Mutating a nanobody against the flagella synthesis protein FlgN

The target is FlgN from Lactobacillaceae: MNEKTFQVKLRQFIRLLKQEQKFLIADDGAALTELVPKKADFVPLFDQYAGDIGQTTRELIQEIQELQETNLLLTQQALAYQQKIMETIQKSLAKQEVPYGKAAKQVQSAEHAEIPAAIVDQSF

The starting binder is a 120-residue nanobody: EVQLVESGGGLVQAGGSLRLSCAASGFSISNGLATWYRQAPGKEREWVAAIISNGKTFYADSVKGRFTISRDNSKNTVYLQMNSLKPEDTAVYYCNVRLFYPSGGRDTYWGQGTQVTVSS

The predicted pose of the binder on its target:
């Protein structure tokens, strides 16, 4: 594809990321779930483009990077379930290694707390 | 004990200004997403301003350029400066904080609300 067509696709992806940002602030899990396949359709685009990268294209890519960084901060608060999965994996890997010392107070408080069920369904 | 307490609401004439405060106790706001919502009678609650952990701010189109959200981590307090107030800004304003936990949970806290009334 030529650079002008690539820029059109980049602008479409920027629109999706701005929609995602609104849904993250609003805590709209159903709308966020609908965005997942639409964002996934853009992944091959970035892998396949091998044409020129002019100044306008650089600016669009930079805007995408900034939106992704911002939405990641918003997503971390909405994706606590996914982070629990990653924590579980890290505990499994760290069994053969040492340092639980900094978490000594948390270990004493144990796993008595229930996880709110409403958070569980907001995975990406 | 976890608590969010809003203050600074009241009656003001159109074109006037108010500053709302949301003081948190029992947790730190510095790593949370703080959001101001409002609800007018018979309307759905809507967000108007938000601030995330790196200090970036967001505004609904209806208040952009008139409202400013800020955070003072040393006072554990979130503010909403409301300028150029209009009768349509009349609502109960609620502070909301969403906290993220490494253990995989999250908490959402609401204040009780503070009334803002803008007369024409």
């Amino acid at each position: 594809m030529n650079e002008k067509t690539f820029q059109v696709k980049l602008r479409q992806f920027i629109r999706l990321l701005k929609q995602e940002q609104k849904f993250l602030i609003a805590d709209d899990g159903a709308a966020l779930t609908e965005l997942v396949p639409k964002k996934a359709d853009f992944v091959p685009l970035f892998d396949q483009y091998a044409g020129d990268i002019g100044q306008t294209t650089r600016e669009l890519i930079q805007e995408i990077q900034e939106l992704q960084e911002t939405n990641l901060l918003l997503t971390q608060q909405a994706l606590a379930y996914q982070q629990k999965i990653m924590e579980t994996i890290q505990k499994s890997l760290a069994k053969q290694e040492v340092p639980y010392g900094k978490a000594a107070k948390q270990v004493q408080s144990a796993e008595h707390a229930e996880i709110p069920a409403a958070i569980v369904d907001q995975s990406f | 004990e976890v608590q969010l307490v809003e203050s600074g609401g009241g009656l003001v004439q159109a074109g006037g200004s108010l500053r709302l405060s949301c003081a948190a106790s029992g947790f730190s706001i510095s790593n949370g997403l703080a959001t101001w919502y409002r609800q007018a009678p018979g309307k759905e609650r809507e967000w108007v301003a938000a601030i995330i952990s790196n200090g970036k701010t967001f505004y609904a189109d209806s208040v952009k350029g008139r409202f400013t959200i800020s955070r003072d981590n040393s006072k554990n307090t979130v503010y909403l400066q409301m300028n150029s107030l209009k009768p349509e800004d009349t609502a109960v304003y609620y502070c909301n904080v969403r906290l993220f936990y490494p253990s995989g949970g999250r908490d959402t806290y609401w204040g009780q609300g503070t009334q803002v009334t803008v007369s024409s």

The site is mostly helical. One stretch of the target runs from Lys18 through Ile25 to Asp27, which lies in a loop, and another runs from Thr70 to Ile85. The nanobody meets them with its three binding loops, CDR1 to CDR3, and with framework residue Trp47. Numbering is sequential along each chain rather than by an antibody scheme.

All structures and binding effects described here are computed, not measured. Each step mutates the working design, the best binder so far, and is judged against it.

Step 1. Changing asparagine 31 to glycine and alanine 34 to serine, both in CDR1, is expected to make little difference. The binder shifts and loses the backbone hydrogen bond between Asn31 and target Gln77, while position 34 has no steady contact in either form. That bond appears dispensable, but neither mutation is kept.

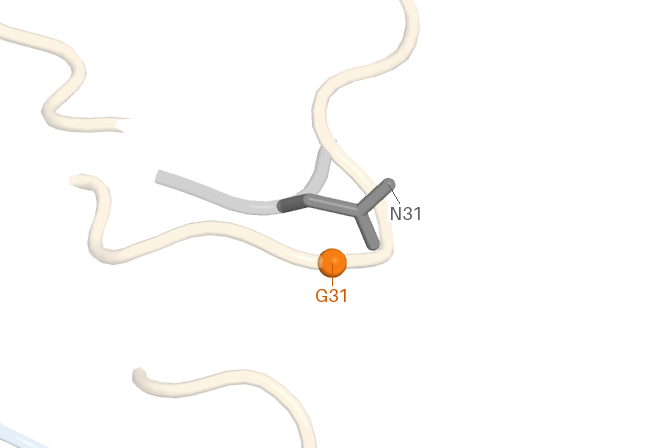
Asparagine 31 to glycine, with no target residue near enough to draw; close-ups show the old side chain in gray, the new in orange and target residues in blue. Throughout, dashed lines are the polar contacts of just the one model drawn; the text counts only contacts that most of the models share.

Step 2. Phenylalanine 100 to serine with arginine 106 to tryptophan, both in CDR3, is expected to hurt. Phe100 lies against target Gln77, and Arg106 forms a salt bridge with target Asp27. The variant cannot be placed reliably, so its contacts are unknown. Losing either the ring or the positive charge could be responsible, and both mutations are dropped.

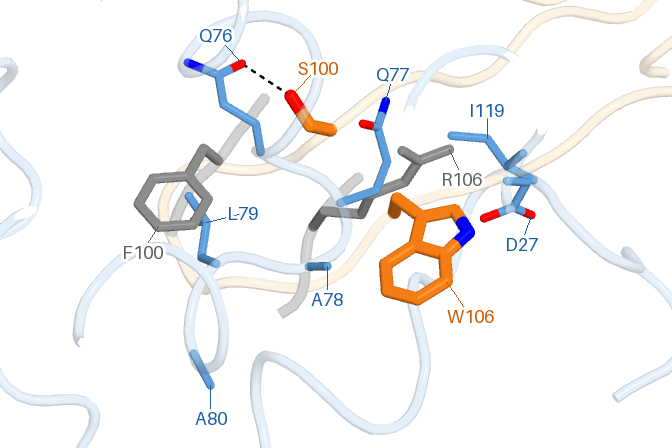
Arginine 106 to tryptophan and phenylalanine 100 to serine, with target residues including Asp27, Gln77 and Ala78.

Step 3. Serine 28 to threonine in CDR1, together with phenylalanine 58 to leucine in CDR2, is expected to help. Position 28 makes no steady contact before or after. Phe58 rests on target Gln21, Ile25 and Thr70, whereas Leu58 rests on Thr70 and Leu74. As the binder shifts, its Leu33 and Thr35 reach target Ile25, and its Trp47 trades target Ala26 for Gln21. Binder Asn54 leaves target Leu73, and binder Lys56 loses its hydrogen bond to target Thr70. The smaller side chain plausibly lets the binder settle around Ile25, though its effect is not isolated. Both mutations enter the working design.

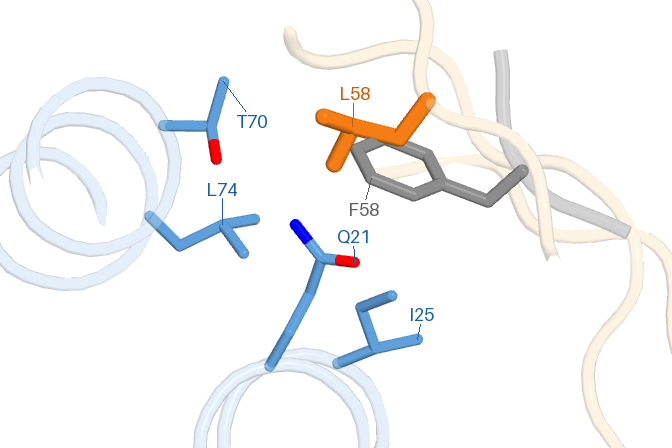
Phenylalanine 58 to leucine, with target Gln21, Ile25, Thr70 and Leu74.

Step 4. The next mutations, threonine 35 to lysine in CDR1 and arginine 98 to lysine in CDR3, are expected to hurt badly. Thr35 touches target Ile25, while Arg98 hydrogen-bonds to the target backbone at Ile25 and Ala26 and pairs with Asp27. No dependable binding position emerges for the variant. Lysine keeps arginine's charge but lacks its broad hydrogen-bonding group, and a charge at 35 may suit the nonpolar Ile25 poorly. Neither is retained.

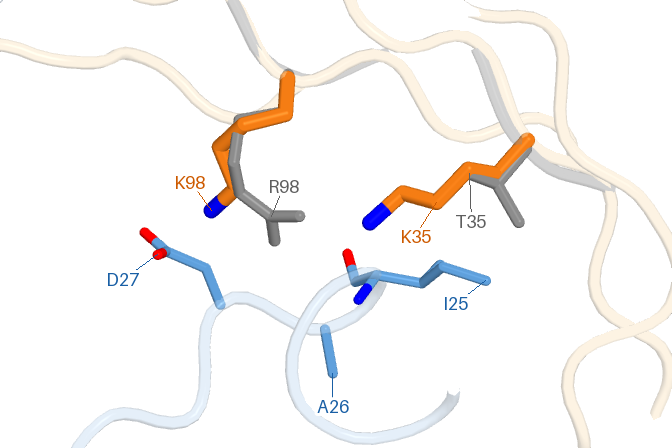
Arginine 98 to lysine and threonine 35 to lysine, laid onto the earlier design's pose, with target Ile25, Ala26 and Asp27.

Step 5. Returning leucine 58 to phenylalanine while changing proline 102 to serine in CDR3 is expected to hurt. Phe58 resumes its old contacts, and the binder shifts so that its Leu33 and Thr35 leave target Ile25. Ser102 also lacks the proline's contact with target Tyr81. The partial reversal of step 3 supports leucine at 58, although the serine may share the cost. The working design stands.

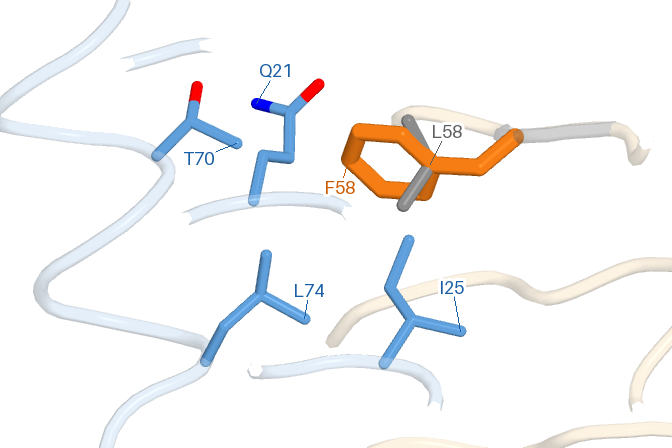
Leucine 58 to phenylalanine, with the old binder laid onto the new pose beside target Gln21, Ile25, Thr70 and Leu74.

Step 6. Combining leucine 58 to glycine with phenylalanine 100 to leucine is expected to hurt severely. Leu58 covers target Thr70 and Leu74, and Phe100 now spans target Gln77, Ala78 and Tyr81. The variant's placement is too uncertain to read contacts from. Both mutations remove nonpolar surface, which may leave too little to seat the binder on this helix. They are discarded.

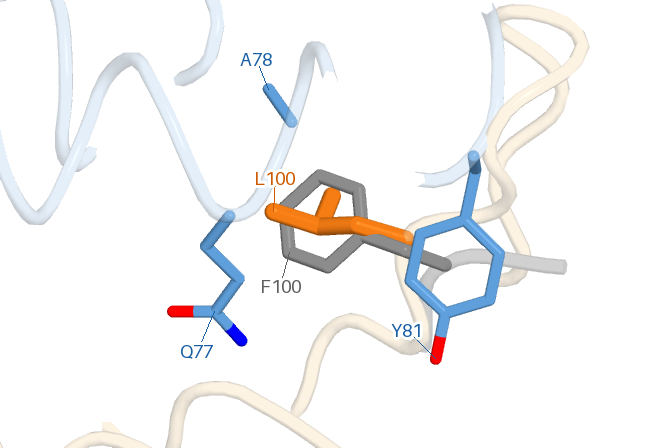
Phenylalanine 100 to leucine, laid onto the earlier design's pose, with target Gln77, Ala78 and Tyr81.

Step 7. Asparagine 31 to proline, made alone, is expected to help. Asn31 by now only grazes target Gln77 and Tyr81, and Pro31 has no steady contact, so the contacts do not explain the gain. Proline may hold CDR1 in a useful shape, something the flexible glycine of step 1 would not do. Pro31 joins the working design.

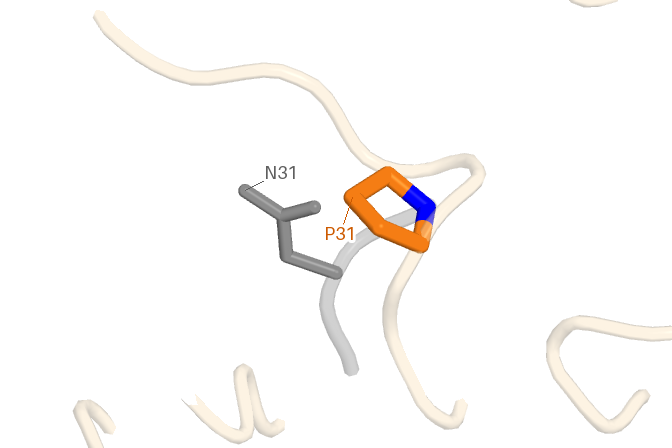
Asparagine 31 to proline, with no target residue near enough to draw.

Step 8. With threonine 35 to valine and arginine 98 to valine, binding is expected to be hurt greatly. Val35 preserves the contact with target Ile25. Val98, however, cannot replace the arginine's hydrogen bond to the Ile25 backbone and only brushes target Asp27, and the binder shifts. The arginine is the likelier loss, as would also fit step 4, but the pairing leaves this unproven. Neither valine is kept.

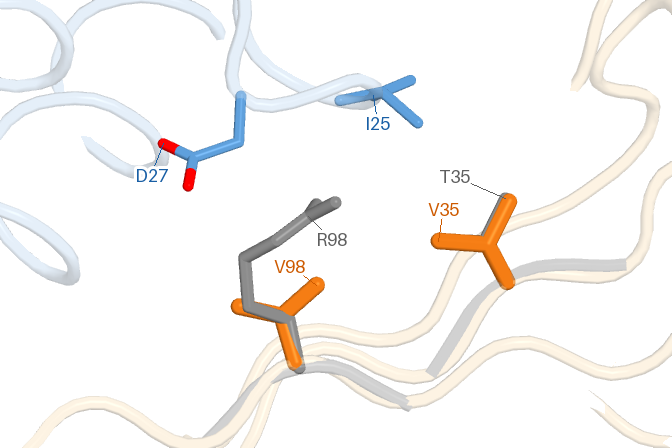
Arginine 98 to valine and threonine 35 to valine, with the old binder laid onto the new pose beside target Ile25 and Asp27.

Step 9. On its own, proline 102 to leucine is expected to hurt. The proline makes only glancing contact with target Tyr81, whereas the leucine reaches target Gln82 and Ile85 in a shifted pose. Added packing is therefore no guarantee of a predicted gain. Proline's constraint on the CDR3 backbone may be worth more, and it stays.

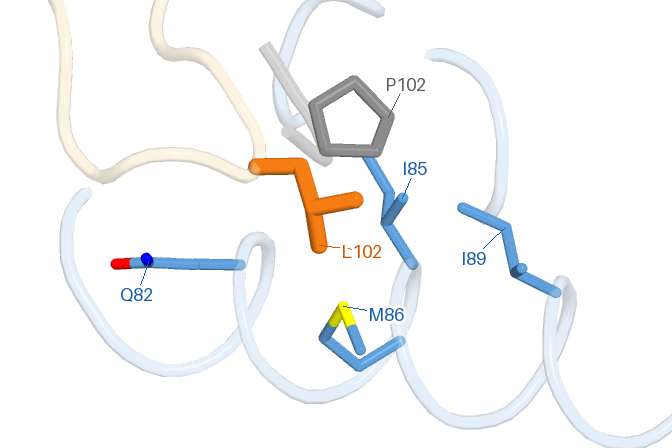
Proline 102 to leucine, with the old binder laid onto the new pose beside target Gln82, Ile85, Met86 and Ile89.

Step 10. Isoleucine 52 to alanine in CDR2, paired with glycine 105 to isoleucine in CDR3, is expected to hurt a great deal. Ile52 sits against target Leu73 and Leu74, but Ala52 merely skims target Gln77. Position 105 has no steady contact either way. Uncovering the leucines is a plausible cause, though replacing glycine could also strain CDR3. The pair is set aside.

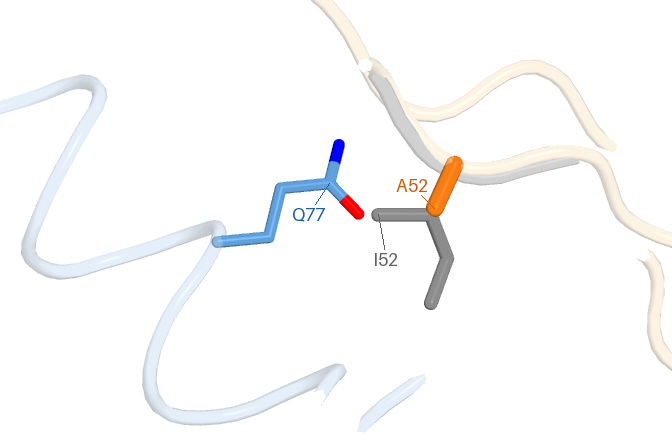
Isoleucine 52 to alanine, with the old binder laid onto the new pose beside target Gln77.

Step 11. Mutating tyrosine 101 to glutamate and proline 102 to glycine in CDR3 is expected to hurt. Glu101 exchanges the tyrosine's packing against target Tyr81 for a salt bridge with target Lys84. Gly102 forms a backbone hydrogen bond to Tyr81, while binder Phe100 loses target Ala78. The new polar contacts apparently fail to repay the lost packing or a looser loop. The working design is unchanged.

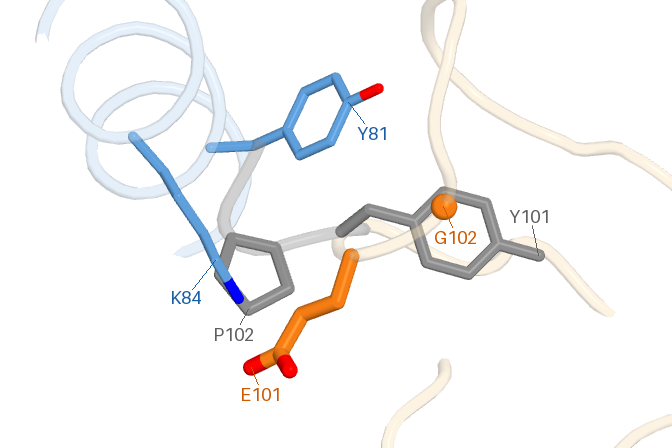
Proline 102 to glycine and tyrosine 101 to glutamate, with the old binder laid onto the new pose beside target Tyr81 and Lys84.

Step 12. Glycine 105 to glutamate plus arginine 106 to isoleucine is expected to hurt heavily. The salt bridge to target Asp27 disappears, Ile106 lies against target Tyr81 instead, and Glu105 only just reaches that ring. In the shifted pose, binder Leu33 leaves target Leu74. Together with step 2, this suggests that Asp27 needs its positive partner, although the glutamate may contribute. Both mutations are rejected.

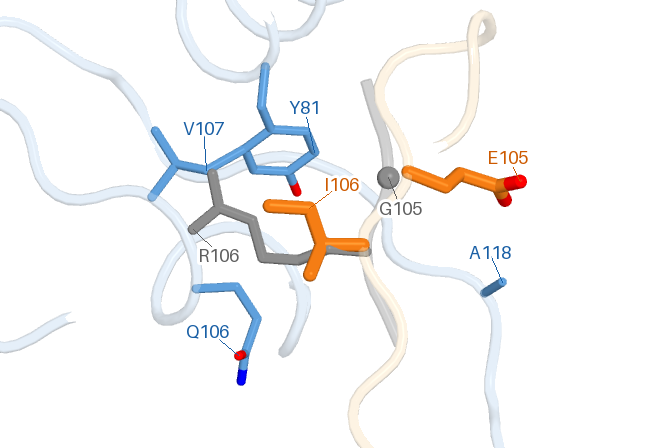
Arginine 106 to isoleucine and glycine 105 to glutamate, with the old binder laid onto the new pose beside target Tyr81, Gln106, Val107 and Ala118.

Step 13. The single mutation tyrosine 101 to isoleucine is expected to hurt. Tyr101 leans on target Tyr81, and Ile101 finds no steady contact. The cost may come from that lost packing, or from how a side chain branched next to the backbone fits the loop. It is not carried forward.

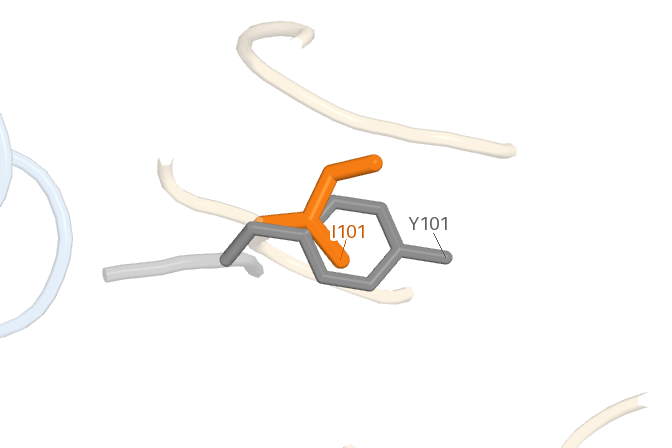
Tyrosine 101 to isoleucine, with the old binder laid onto the new pose and no target residue near enough to draw.

Step 14. Leucine 33 to valine in CDR1, along with arginine 98 to tyrosine, is expected to hurt sharply. Leu33 bridges target Ile25 and Leu74, and Arg98 binds the Ile25 backbone beside target Asp27. The variant yields no trustworthy pose. Valine may be too short to span the gap, and tyrosine cannot reproduce arginine's charge or bonding geometry. Neither is adopted.

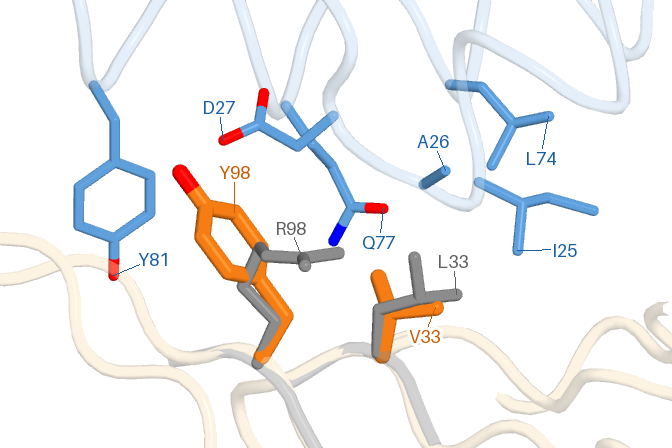
Arginine 98 to tyrosine and leucine 33 to valine, laid onto the earlier design's pose, with target residues including Ile25, Asp27 and Leu74.

Step 15. Changing leucine 33 to glutamine and tyrosine 101 to leucine is expected to help. In place of the leucine's nonpolar contacts, Gln33 hydrogen-bonds to the backbone of target Ile25 and to target Gln77, linking both stretches of the site. Leu101 gives up the contact with target Tyr81. Binder Lys56 gains packing on target Thr70, and binder Ile52 loses target Leu74. The glutamine is the more likely source of the gain, since leucine at 101 makes no steady contact, but neither is tested alone. Both pass into the working design.

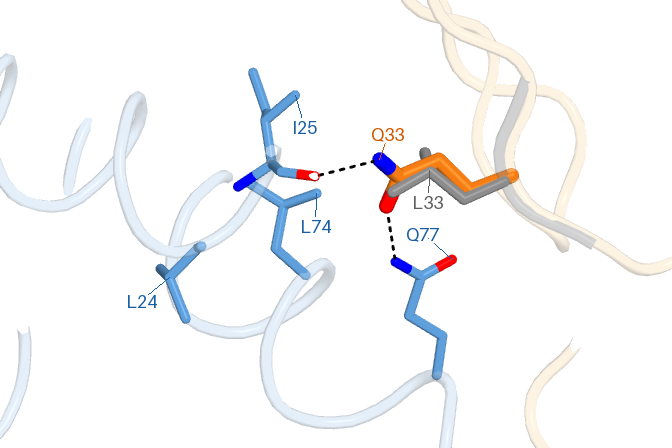
Leucine 33 to glutamine, with the old binder laid onto the new pose beside target Leu24, Ile25, Leu74 and Gln77.

Step 16. Isoleucine 29 to phenylalanine in CDR1 and aspartate 107 to asparagine in CDR3 are together expected to leave binding about the same. Neither position touches the target steadily, before or after. A shift brings binder Ser53 against target Gln77 and takes binder Lys56 off target Leu73, changes that may offset each other. The mutations are not kept.

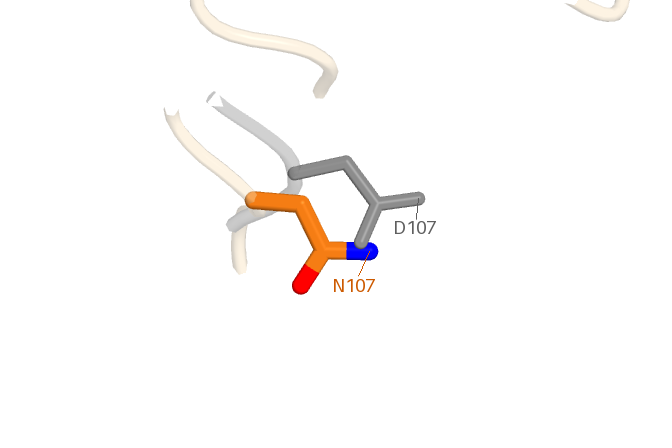
Aspartate 107 to asparagine, with no target residue near enough to draw.

Step 17. Reverting glutamine 33 to leucine and leucine 58 to phenylalanine is expected to hurt markedly. The binder takes a different pose. Leu33 rests on target Leu74 and Gln77 without the glutamine's hydrogen bonds, and Phe58 returns to target Gln21, Ile25 and Thr70. This supports Gln33 and Leu58 as a pair without dividing the credit, and both remain.

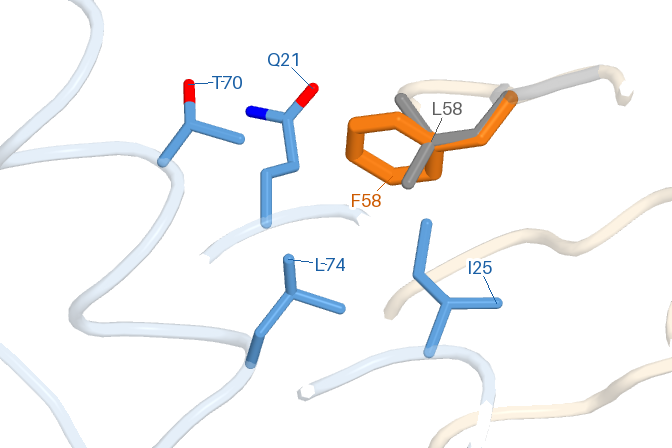
Leucine 58 to phenylalanine, with the old binder laid onto the new pose beside target Gln21, Ile25, Thr70 and Leu74.

Step 18. Leucine 58 to alanine, by itself, is expected to hurt. The leucine's packing against target Thr70 and Leu74 dwindles to faint contact with Gln21 and Thr70, and binder Ser53 loses a backbone hydrogen bond to target Gln77. Alongside the glycine and phenylalanine variants, this suggests a space best filled by a medium-sized nonpolar side chain. Leu58 stays.

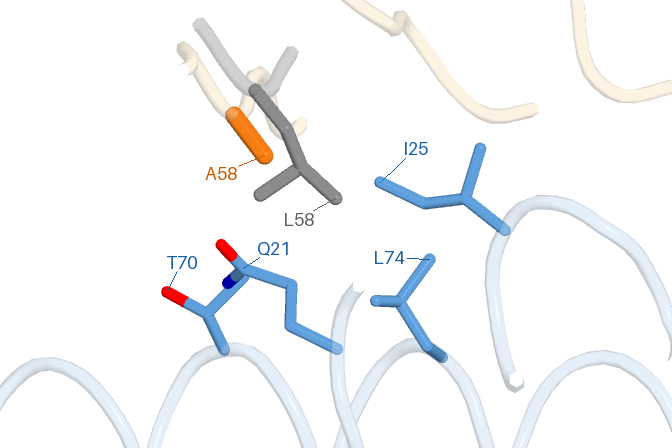
Leucine 58 to alanine, with target Gln21, Ile25, Thr70 and Leu74.

The best design overall is the one formed in step 15, carrying Thr28, Pro31, Gln33, Leu58 and Leu101. It is predicted to bind far better than the starting nanobody, with moderate confidence in the modelled interface.

Its sequence is: EVQLVESGGGLVQAGGSLRLSCAASGFTISPGQATWYRQAPGKEREWVAAIISNGKTLYADSVKGRFTISRDNSKNTVYLQMNSLKPEDTAVYYCNVRLFLPSGGRDTYWGQGTQVTVSS

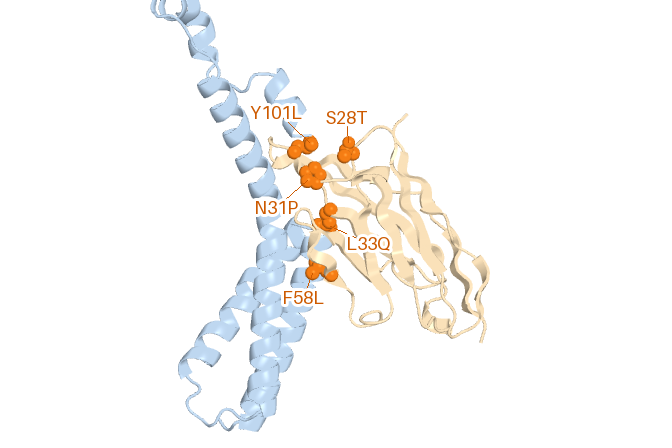
The whole final complex, with the target in pale blue, the binder in pale orange and the side chains that differ from the start as orange spheres.

Around target Ile25 and Asp27, the predictions favor hydrogen-bond donors and positive charge. Binder Gln33 and Arg98 bond to the Ile25 backbone, and binder Arg106 pairs with Asp27. Binder Thr35 and Trp47 cover the Ile25 side chain, while framework Asp61 forms a salt bridge with target Lys18.

Along the other helix, they favor well-fitted packing with polar partners for target Gln77. Binder Leu58 covers target Thr70 and Leu74, and binder Phe100 spans target Gln77, Ala78 and Tyr81. Binder Gln33 and Ser53 hydrogen-bond to Gln77. Proline is preferred at binder positions 31 and 102, perhaps for loop shape, and in the final model these residues also touch target Tyr81 and Ile85, respectively.

The predictions argue against replacing binder Arg98 or Arg106, shrinking Ile52 or Phe100, and putting a ring at 58, although each was tried only alongside another mutation. Single mutations speak directly against alanine at 58, isoleucine at 101 and leucine at 102. Reaching for extra contacts at target Gln82, Lys84 or Ile85 at the expense of binder Pro102 brings no predicted benefit.